Student: The target is a helix-turn-helix protein from Gammaproteobacteria.

Target sequence: MPTLRPIKPTERSAQREHLEQALANGDVTIGQAIKTIRRDWMGIPQKRMAEIAGISVGTLSSIERDSGNVTVANINRVLRVFGGYLNIRLK

Starting binder sequence: SFNKKDVIKLIIRVIKRVIKYAKEHPDMDKEDVDNMLTFEEALVYSLLEGHMMPELAVYMLKKIIKQYKGKLPKFKDFFEELEKEVDEFEKNN

In silico complex, binder last:
Amino acid sequence: MPTLRPIKPTERSAQREHLEQALANGDVTIGQAIKTIRRDWMGIPQKRMAEIAGISVGTLSSIERDSGNVTVANINRVLRVFGGYLNIRLK
Amino acid sequence: SFNKKDVIKLIIRVIKRVIKYAKEHPDMDKEDVDNMLTFEEALVYSLLEGHMMPELAVYMLKKIIKQYKGKLPKFKDFFEELEKEVDEFEKNN
């Protein structure tokens, strides 16, 4: 089982900025970002994350792989676990 | 599901217990105590700012306690007391 790594406030800010830049540049997808936060930042297993989000493990796996017919509602359920939500950026 | 204010109160109780215990046990590694308290305080901050669901915060608190129980085996009994407090919170909420 991977070691759980709580995120310090200053480390969280830097990690968030880097992930936002990668998303903006098209270097990562929403599914890849969710997987990074869950696995690498939080160290939480898919089963536990899915339970908290109120979705199936299969649905979470599909979201993280960018596969299948993933709904906006399910993405928001997942993002809500760590206080996130889908947004539109206009420029 | 857990009430956000109750989870914050639980984490603050754990923080206070760690501070008190560390004062009574100066042989406890100061860097480890400081890092543990920083992680626990970050959970409170995350809950207050809406950056974390209460259920995730309780899960993370349990993992922090378990991690430091393993890292500081001399103080295992103290960490087991903390684990029992969080488990009791989960049973009653």
């Amino acid at each position: 089982m991977p070691t759980l790594r709580p995120i310090k406030p200053t480390e969280r800010s830097a990690q968030r900025e880097h992930l936002e830049q990668a998303l903006a540049n098209g270097d990562v997808t929403i599914g890849q970002a969710i997987k990074t936060i869950r696995r690498d930042w939080m160290g939480i297993p898919q089963k536990r994350m899915a339970e908290i989000a109120g979705i199936s493990v299969g649905t979470l796996s599909s979201i993280e792989r960018d596969s299948g017919n993933v709904t906006v509602a399910n993405i928001n359920r997942v993002l809500r676990v760590f206080g996130g939500y889908l947004n539109i950026r206009l420029k | 599901s857990f009430n956000k204010k109750d989870v914050i109160k639980l984490i603050i109780r754990v923080i206070k217990r760690v501070i008190k215990y560390a004062k009574e046990h100066p042989d406890m590694d100061k860097e480890d105590v400081d890092n543990m308290l920083t992680f626990e305080e970050a959970l409170v901050y995350s809950l207050l700012e809406g950056h974390m669901m209460p259920e995730l915060a309780v899960y993370m608190l349990k993992k922090i306690i378990k991690q430091y129980k393993g890292k500081l085996p001399k103080f295992k009994d103290f960490f087991e007391e903390l684990e029992k407090e969080v488990d009791e919170f989960e049973k009653n909420n």

Tutor: Every structure and outcome we discuss is a computed prediction, and none comes from an experiment.

Student: Does the binder mutant Phe39Ile+Leu56Ile+Lys63Phe improve binding?

Tutor: No, it is a predicted regression. In the starting binder, Phe39 on helix 2 rests against target Pro6. On helix 3, Leu56 meets target Ile44, Ile52 and Val81, and Lys63 lies against target Leu4. The mutant cannot be placed reliably on the target, and no single mutation can be blamed.

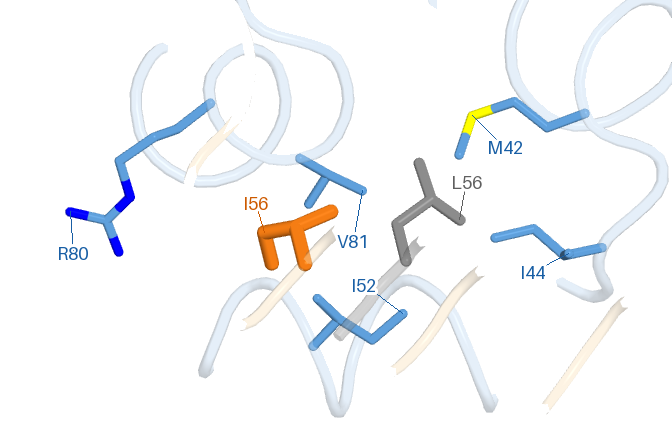
Leu56Ile, with the old side chain in gray, the new one in orange, and target Met42, Ile44, Ile52, Arg80 and Val81 in blue. Here and below, any dashes link polar atoms that lie close in one sampled model; a bond that most other predictions lack is treated as absent in the text.

Student: Is Tyr59Asn predicted to be the better binder?

Tutor: No, predicted far worse. Tyr59, on binder helix 3, packs against target Ile44 and Arg48. The mutant's pose is uncertain, but a short, polar asparagine probably cannot cover the surface that the ring does.

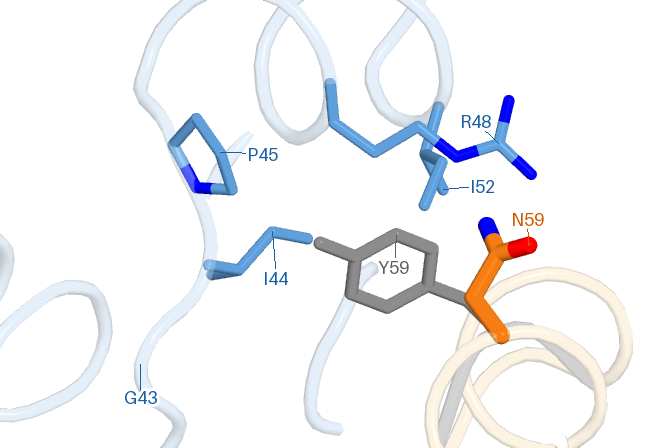
Tyr59Asn laid onto the earlier pose, beside target Ile44, Pro45 and Arg48.

Student: Verdict on Met60Leu?

Tutor: Detrimental, by prediction. Met60 reaches from binder helix 3 to target Leu4 and Met42. Leucine is also hydrophobic, but its shorter, branched shape may fit less well, though there is no dependable pose to confirm it.

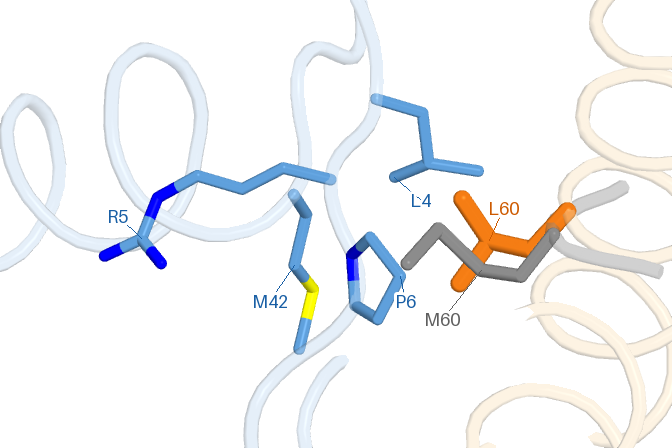
Met60Leu with target Leu4, Arg5, Pro6 and Met42.

Student: Does Leu56Met improve binding?

Tutor: No, the prediction is a regression. Binder Leu56 sits among target Ile44, Ile52 and Val81, and where methionine would sit is unresolved. Its longer, more flexible chain may be harder to accommodate there.

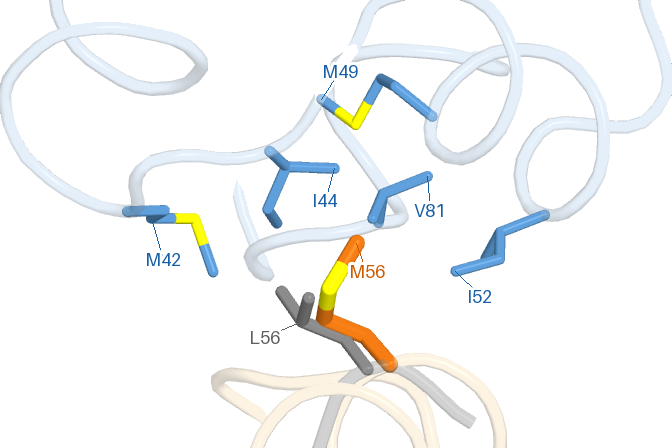
Leu56Met with target Ile44, Met49, Ile52 and Val81.

Student: Is Tyr59Glu expected to bind better?

Tutor: No, predicted worse. Glutamate could in principle pair with target Arg48, but no trustworthy pose emerges. Losing the ring's packing against that arginine and target Ile44 plausibly outweighs any attraction.

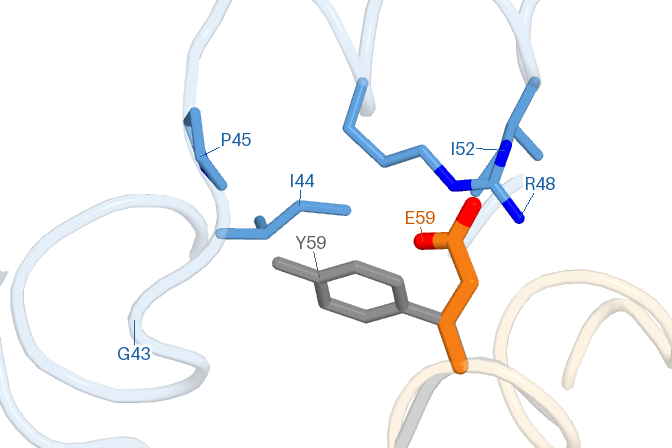
Tyr59Glu superimposed on the earlier pose, near target Ile44, Pro45 and Arg48.

Student: What is the verdict on Gly50Ala?

Tutor: Strongly detrimental in the prediction. Gly50, in a binder loop, only grazes target Gly83, and the mutant has no settled placement, so contacts do not explain the loss. Perhaps the loop needs a backbone shape that glycine adopts more easily.

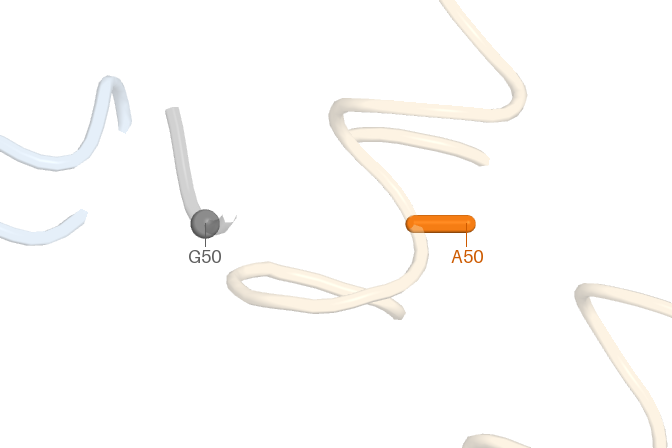
Gly50Ala laid onto the earlier pose, with no target residue close enough to draw.

Student: Is Lys63Ile+Ile64Val+Gln67Trp an improvement?

Tutor: No, a computed regression. These binder positions on helix 3 gather around target Leu4: Lys63 packs against it, Ile64 and Gln67 brush it, and Gln67 also brushes target Thr3. The new contacts are uncertain, and the mutations' effects cannot be separated.

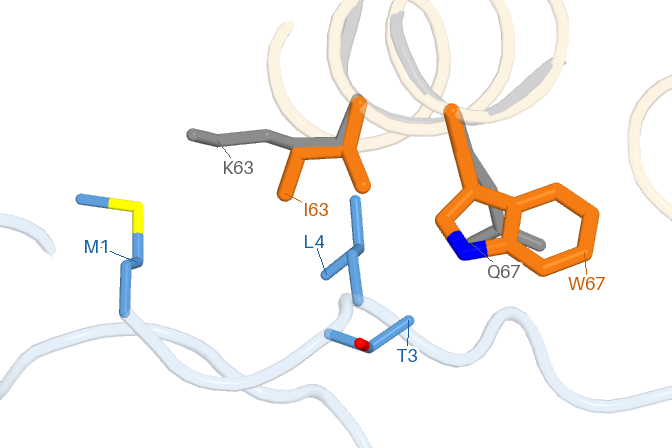
Gln67Trp and Lys63Ile overlaid on the earlier pose, with target Met1, Thr3 and Leu4.

Student: Is Thr38Ser+Met60Phe+Lys63Tyr predicted to be the better binder?

Tutor: No, predicted far worse. Thr38, on binder helix 2, lightly touches target Lys8, while binder Met60 and Lys63 both pack against target Leu4. Aromatic rings at both positions might crowd that spot, but without a reliable pose this is a guess.

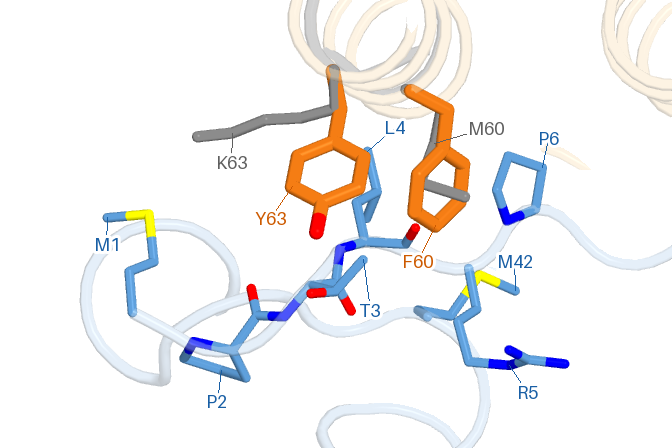
Met60Phe and Lys63Tyr laid onto the earlier pose, with target Met1 through Pro6 and Met42.

Student: Verdict on Tyr59Leu?

Tutor: Predicted detrimental. Leucine keeps hydrophobic character where the tyrosine meets target Ile44 and Arg48, yet gives no clear binding arrangement. Since asparagine and glutamate also lose, I infer that this surface suits tyrosine's broad ring.

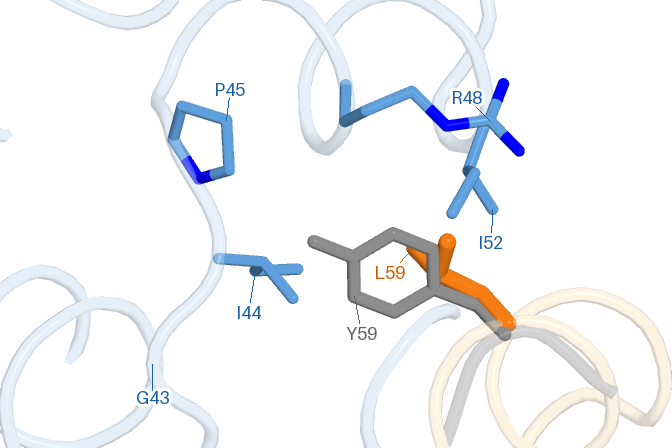
Tyr59Leu with target Ile44, Pro45 and Arg48.

Student: Does His51Ser improve on the starting design?

Tutor: Yes, a predicted improvement, and it becomes the incumbent on which the next mutant is built. His51, in the binder loop, skims target Arg16, Phe82 and Gly83; serine skims only Phe82 and Gly83. Binder Met60 also loses its packing against target Leu4. These contacts do not explain the gain.

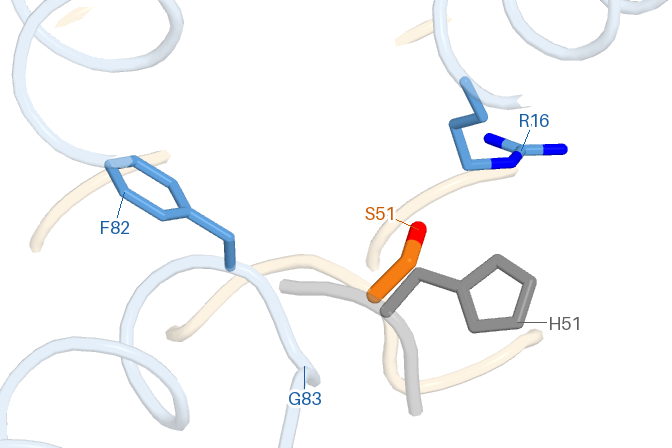
His51Ser with target Arg16, Phe82 and Gly83.

Student: Is Ala42Asn predicted to bind better than the incumbent?

Tutor: Yes, predicted better, so it is carried forward. Ala42, on binder helix 2, hardly reaches target Ile7, whereas asparagine hydrogen-bonds to that residue's backbone. Loops often leave backbone groups free for a partner, and the amide probably helps by supplying one.

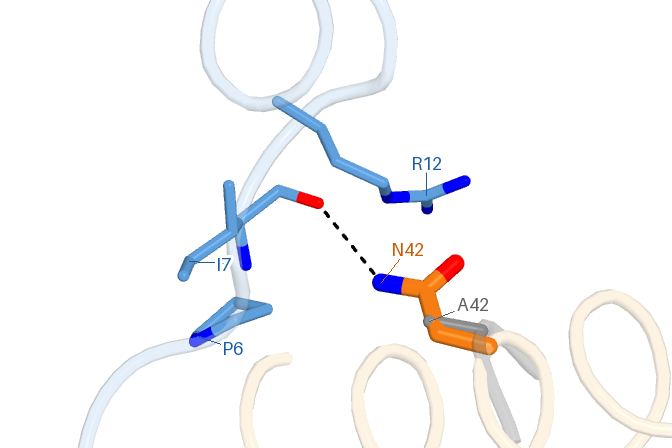
Ala42Asn with target Pro6, Ile7 and Arg12.

Student: Verdict on Glu55Trp?

Tutor: Predicted to be strongly detrimental. Glu55, on binder helix 3, packs against target Ile52, and the mutant cannot be positioned with confidence. Tryptophan may be too bulky, or the lost negative charge may matter on this arginine-rich surface.

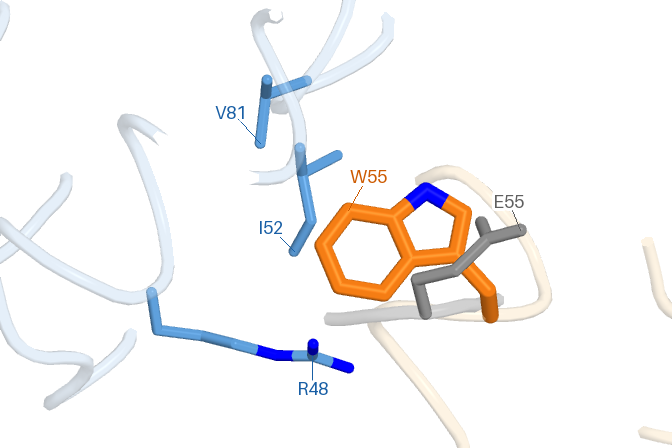
Glu55Trp with target Arg48, Ile52 and Val81.

Student: Does Ser51Arg improve binding?

Tutor: Yes, a large predicted improvement, and arginine replaces serine in the incumbent. Where serine only brushes target Phe82 and Gly83, arginine packs against target Arg12, despite their like charges. Elsewhere, binder Lys63 gains packing against target Met1 and a hydrogen bond to the backbone of target Met42. Arginines can stack against each other, so the added contacts may outweigh the repulsion.

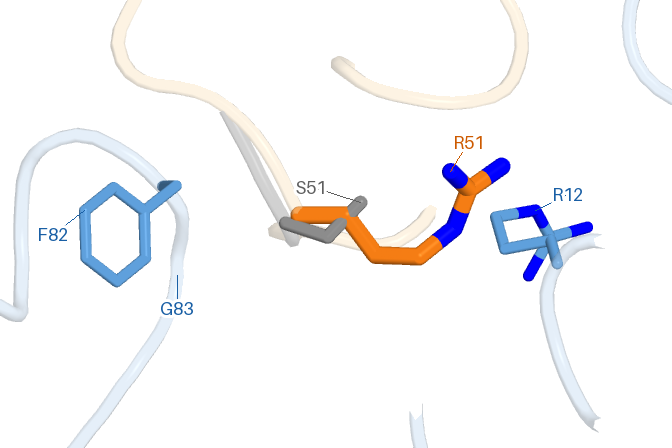
Ser51Arg with target Arg12, Phe82 and Gly83.

Student: Is Ser46Asp+Leu56Ala+Lys63Arg predicted to be the better binder?

Tutor: Yes, predicted better, and all three mutations join the incumbent. Ser46, on binder helix 2, has no lasting contact, but aspartate forms a salt bridge with target Arg12. Ala56 only grazes target Met42, Ile44, Ile52 and Val81, where leucine packs. Arg63 keeps lysine's contacts with target Leu4 and the Gly43 backbone, and trades those with target Met1 and Met42 for a hydrogen bond to the Pro2 backbone.

Among other shifts, binder Asn42 takes over from Arg51 in packing against target Arg12, and binder Arg51 now also lies near target Arg16. The new polar contacts may offset the lighter packing at position 56, but no mutant isolates their contribution.

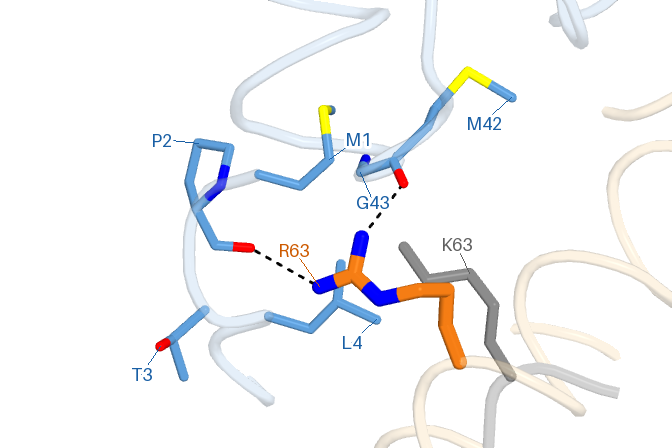
Lys63Arg with target Met1, Pro2, Leu4, Met42 and Gly43.

Student: Verdict on Glu55Val?

Tutor: Detrimental, by prediction. Valine packs against target Ile52 as glutamate does, but binder Arg63 loses its hydrogen bond to target Gly43. With tryptophan also losing here, hydrophobic contact alone seems insufficient, and glutamate's charge or its better fit to a helix may count.

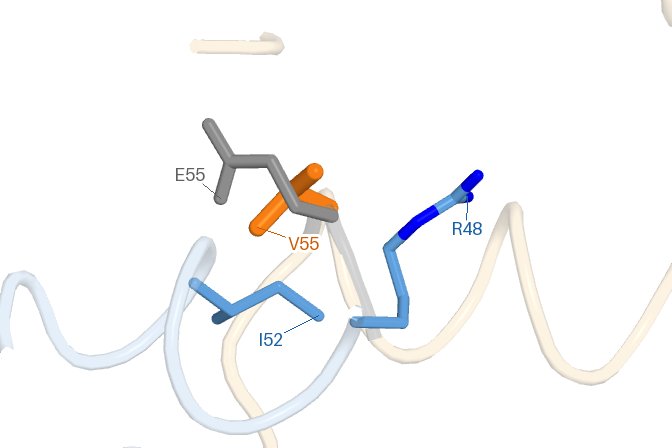
Glu55Val with target Arg48 and Ile52.

Student: Does Glu55Val+Arg63Glu+Tyr68Phe represent an improvement?

Tutor: No, a large predicted regression. Val55 scarcely reaches target Ile52. Glu63 loses arginine's hydrogen bonds to target Pro2 and Gly43 and its packing against Leu4, and Phe68, also on binder helix 3, gives up tyrosine's faint contact with target Pro6. A carboxylate cannot donate hydrogen bonds to backbone carbonyls, which may contribute, although Glu55Val is already unfavorable alone.

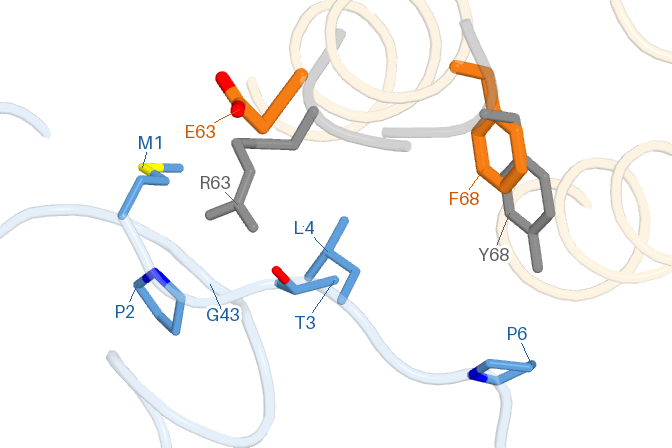
Arg63Glu and Tyr68Phe with target Pro2, Leu4, Pro6 and Gly43.

Student: Is Asn42His+Arg63Gln+Tyr68Phe expected to bind better?

Tutor: No, predicted far worse. His42 rests against target Pro9, giving up asparagine's hydrogen bond to target Ile7 and its packing against Arg12. Gln63 merely brushes target Leu4, without arginine's hydrogen bonds, and Phe68 again loses touch with target Pro6. Losing backbone anchors from both binder helices is a plausible cause, though the blame cannot be apportioned.

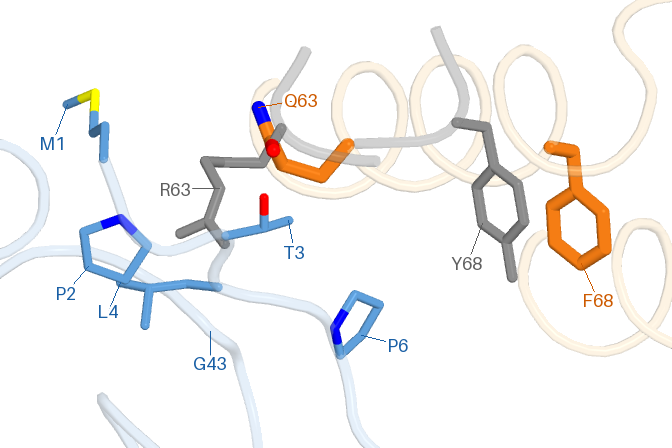
Arg63Gln and Tyr68Phe with target Pro2, Leu4, Pro6 and Gly43.

Student: Verdict on Tyr45Phe?

Tutor: Neutral in the prediction, so the incumbent stays. At this position on binder helix 2, neither ring makes steady contact with the target, so the hydroxyl probably adds little.

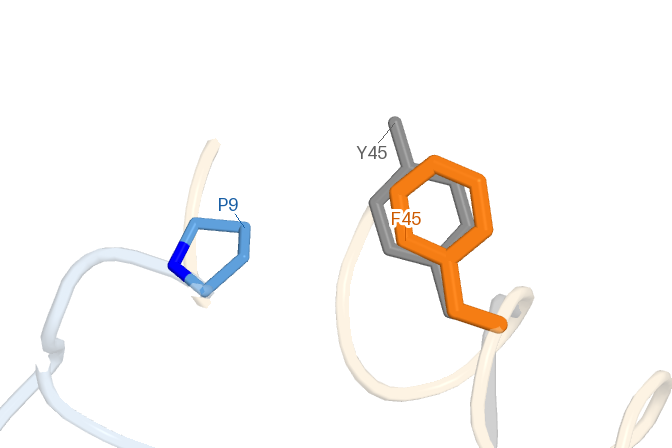
Tyr45Phe with target Pro9.

Student: Does Met52Tyr improve binding?

Tutor: No; predicted binding is about the same, and the mutation is not kept. Met52, in the binder loop, skims target Met42, Val81, Phe82 and Gly83, while tyrosine packs against Met42 and Phe82. Among other changes, binder Arg51 gains a backbone hydrogen bond with target Gly83, and binder Phe39 loses its packing against target Pro6. The gains and losses may cancel.

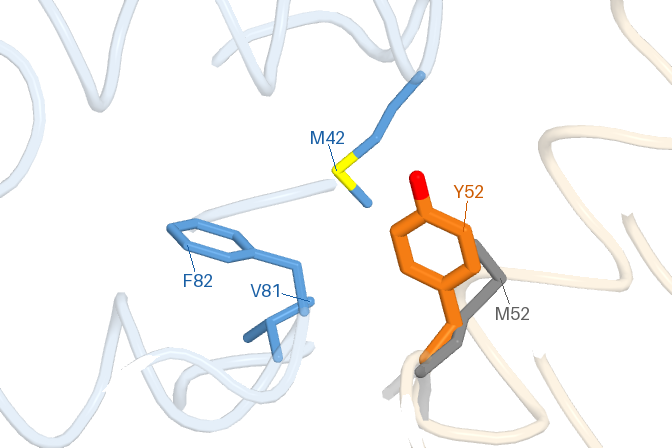
Met52Tyr with target Met42, Val81 and Phe82.

Student: Which design is best overall?

Tutor: The incumbent carrying Ala42Asn+Ser46Asp+His51Arg+Leu56Ala+Lys63Arg. It is predicted to bind far better than the start, with a confidently modelled interface.

Its sequence is: SFNKKDVIKLIIRVIKRVIKYAKEHPDMDKEDVDNMLTFEENLVYDLLEGRMMPEAAVYMLKRIIKQYKGKLPKFKDFFEELEKEVDEFEKNN

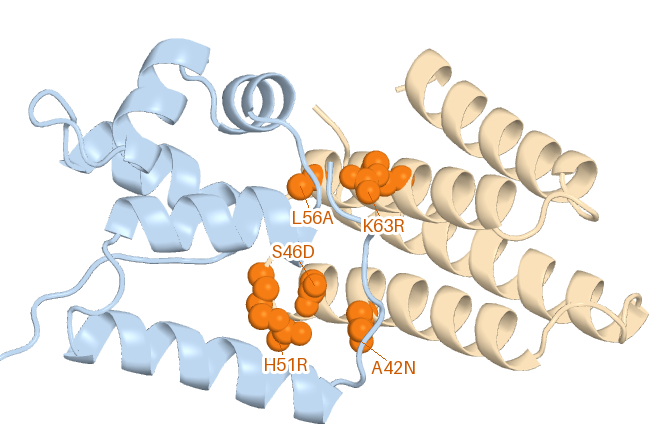
The final complex, with the target in pale blue, the binder in pale orange, and side chains that differ from the start as orange spheres.

Student: So what does this target want from a binder?

Tutor: The predictions favor hydrophobic packing supported by polar anchors. Binder Met53 covers target Ile52, Arg80 and Val81, with a backbone hydrogen bond to Val81. An aromatic Tyr59 lies against target Ile44, Pro45 and Arg48, and a flexible Met60 meets target Met42 and Ile44. Binder Phe39, Ile64 and Gln67 gather around target Leu4.

For anchors, they favor side chains that hydrogen-bond to the target's loop backbone: Asn42 to target Ile7, and Arg63 to target Pro2 and Gly43. Near target Arg12 they favor a long Arg51 and an acidic Asp46, though Asp46, Ala56 and Arg63 earn their place only as a group.

They disfavor alanine in place of binder Gly50, valine or tryptophan in place of Glu55, methionine at 56, the nonaromatic replacements tried at 59, and leucine at 60. Combinations that remove the backbone anchors are also predicted to bind far worse.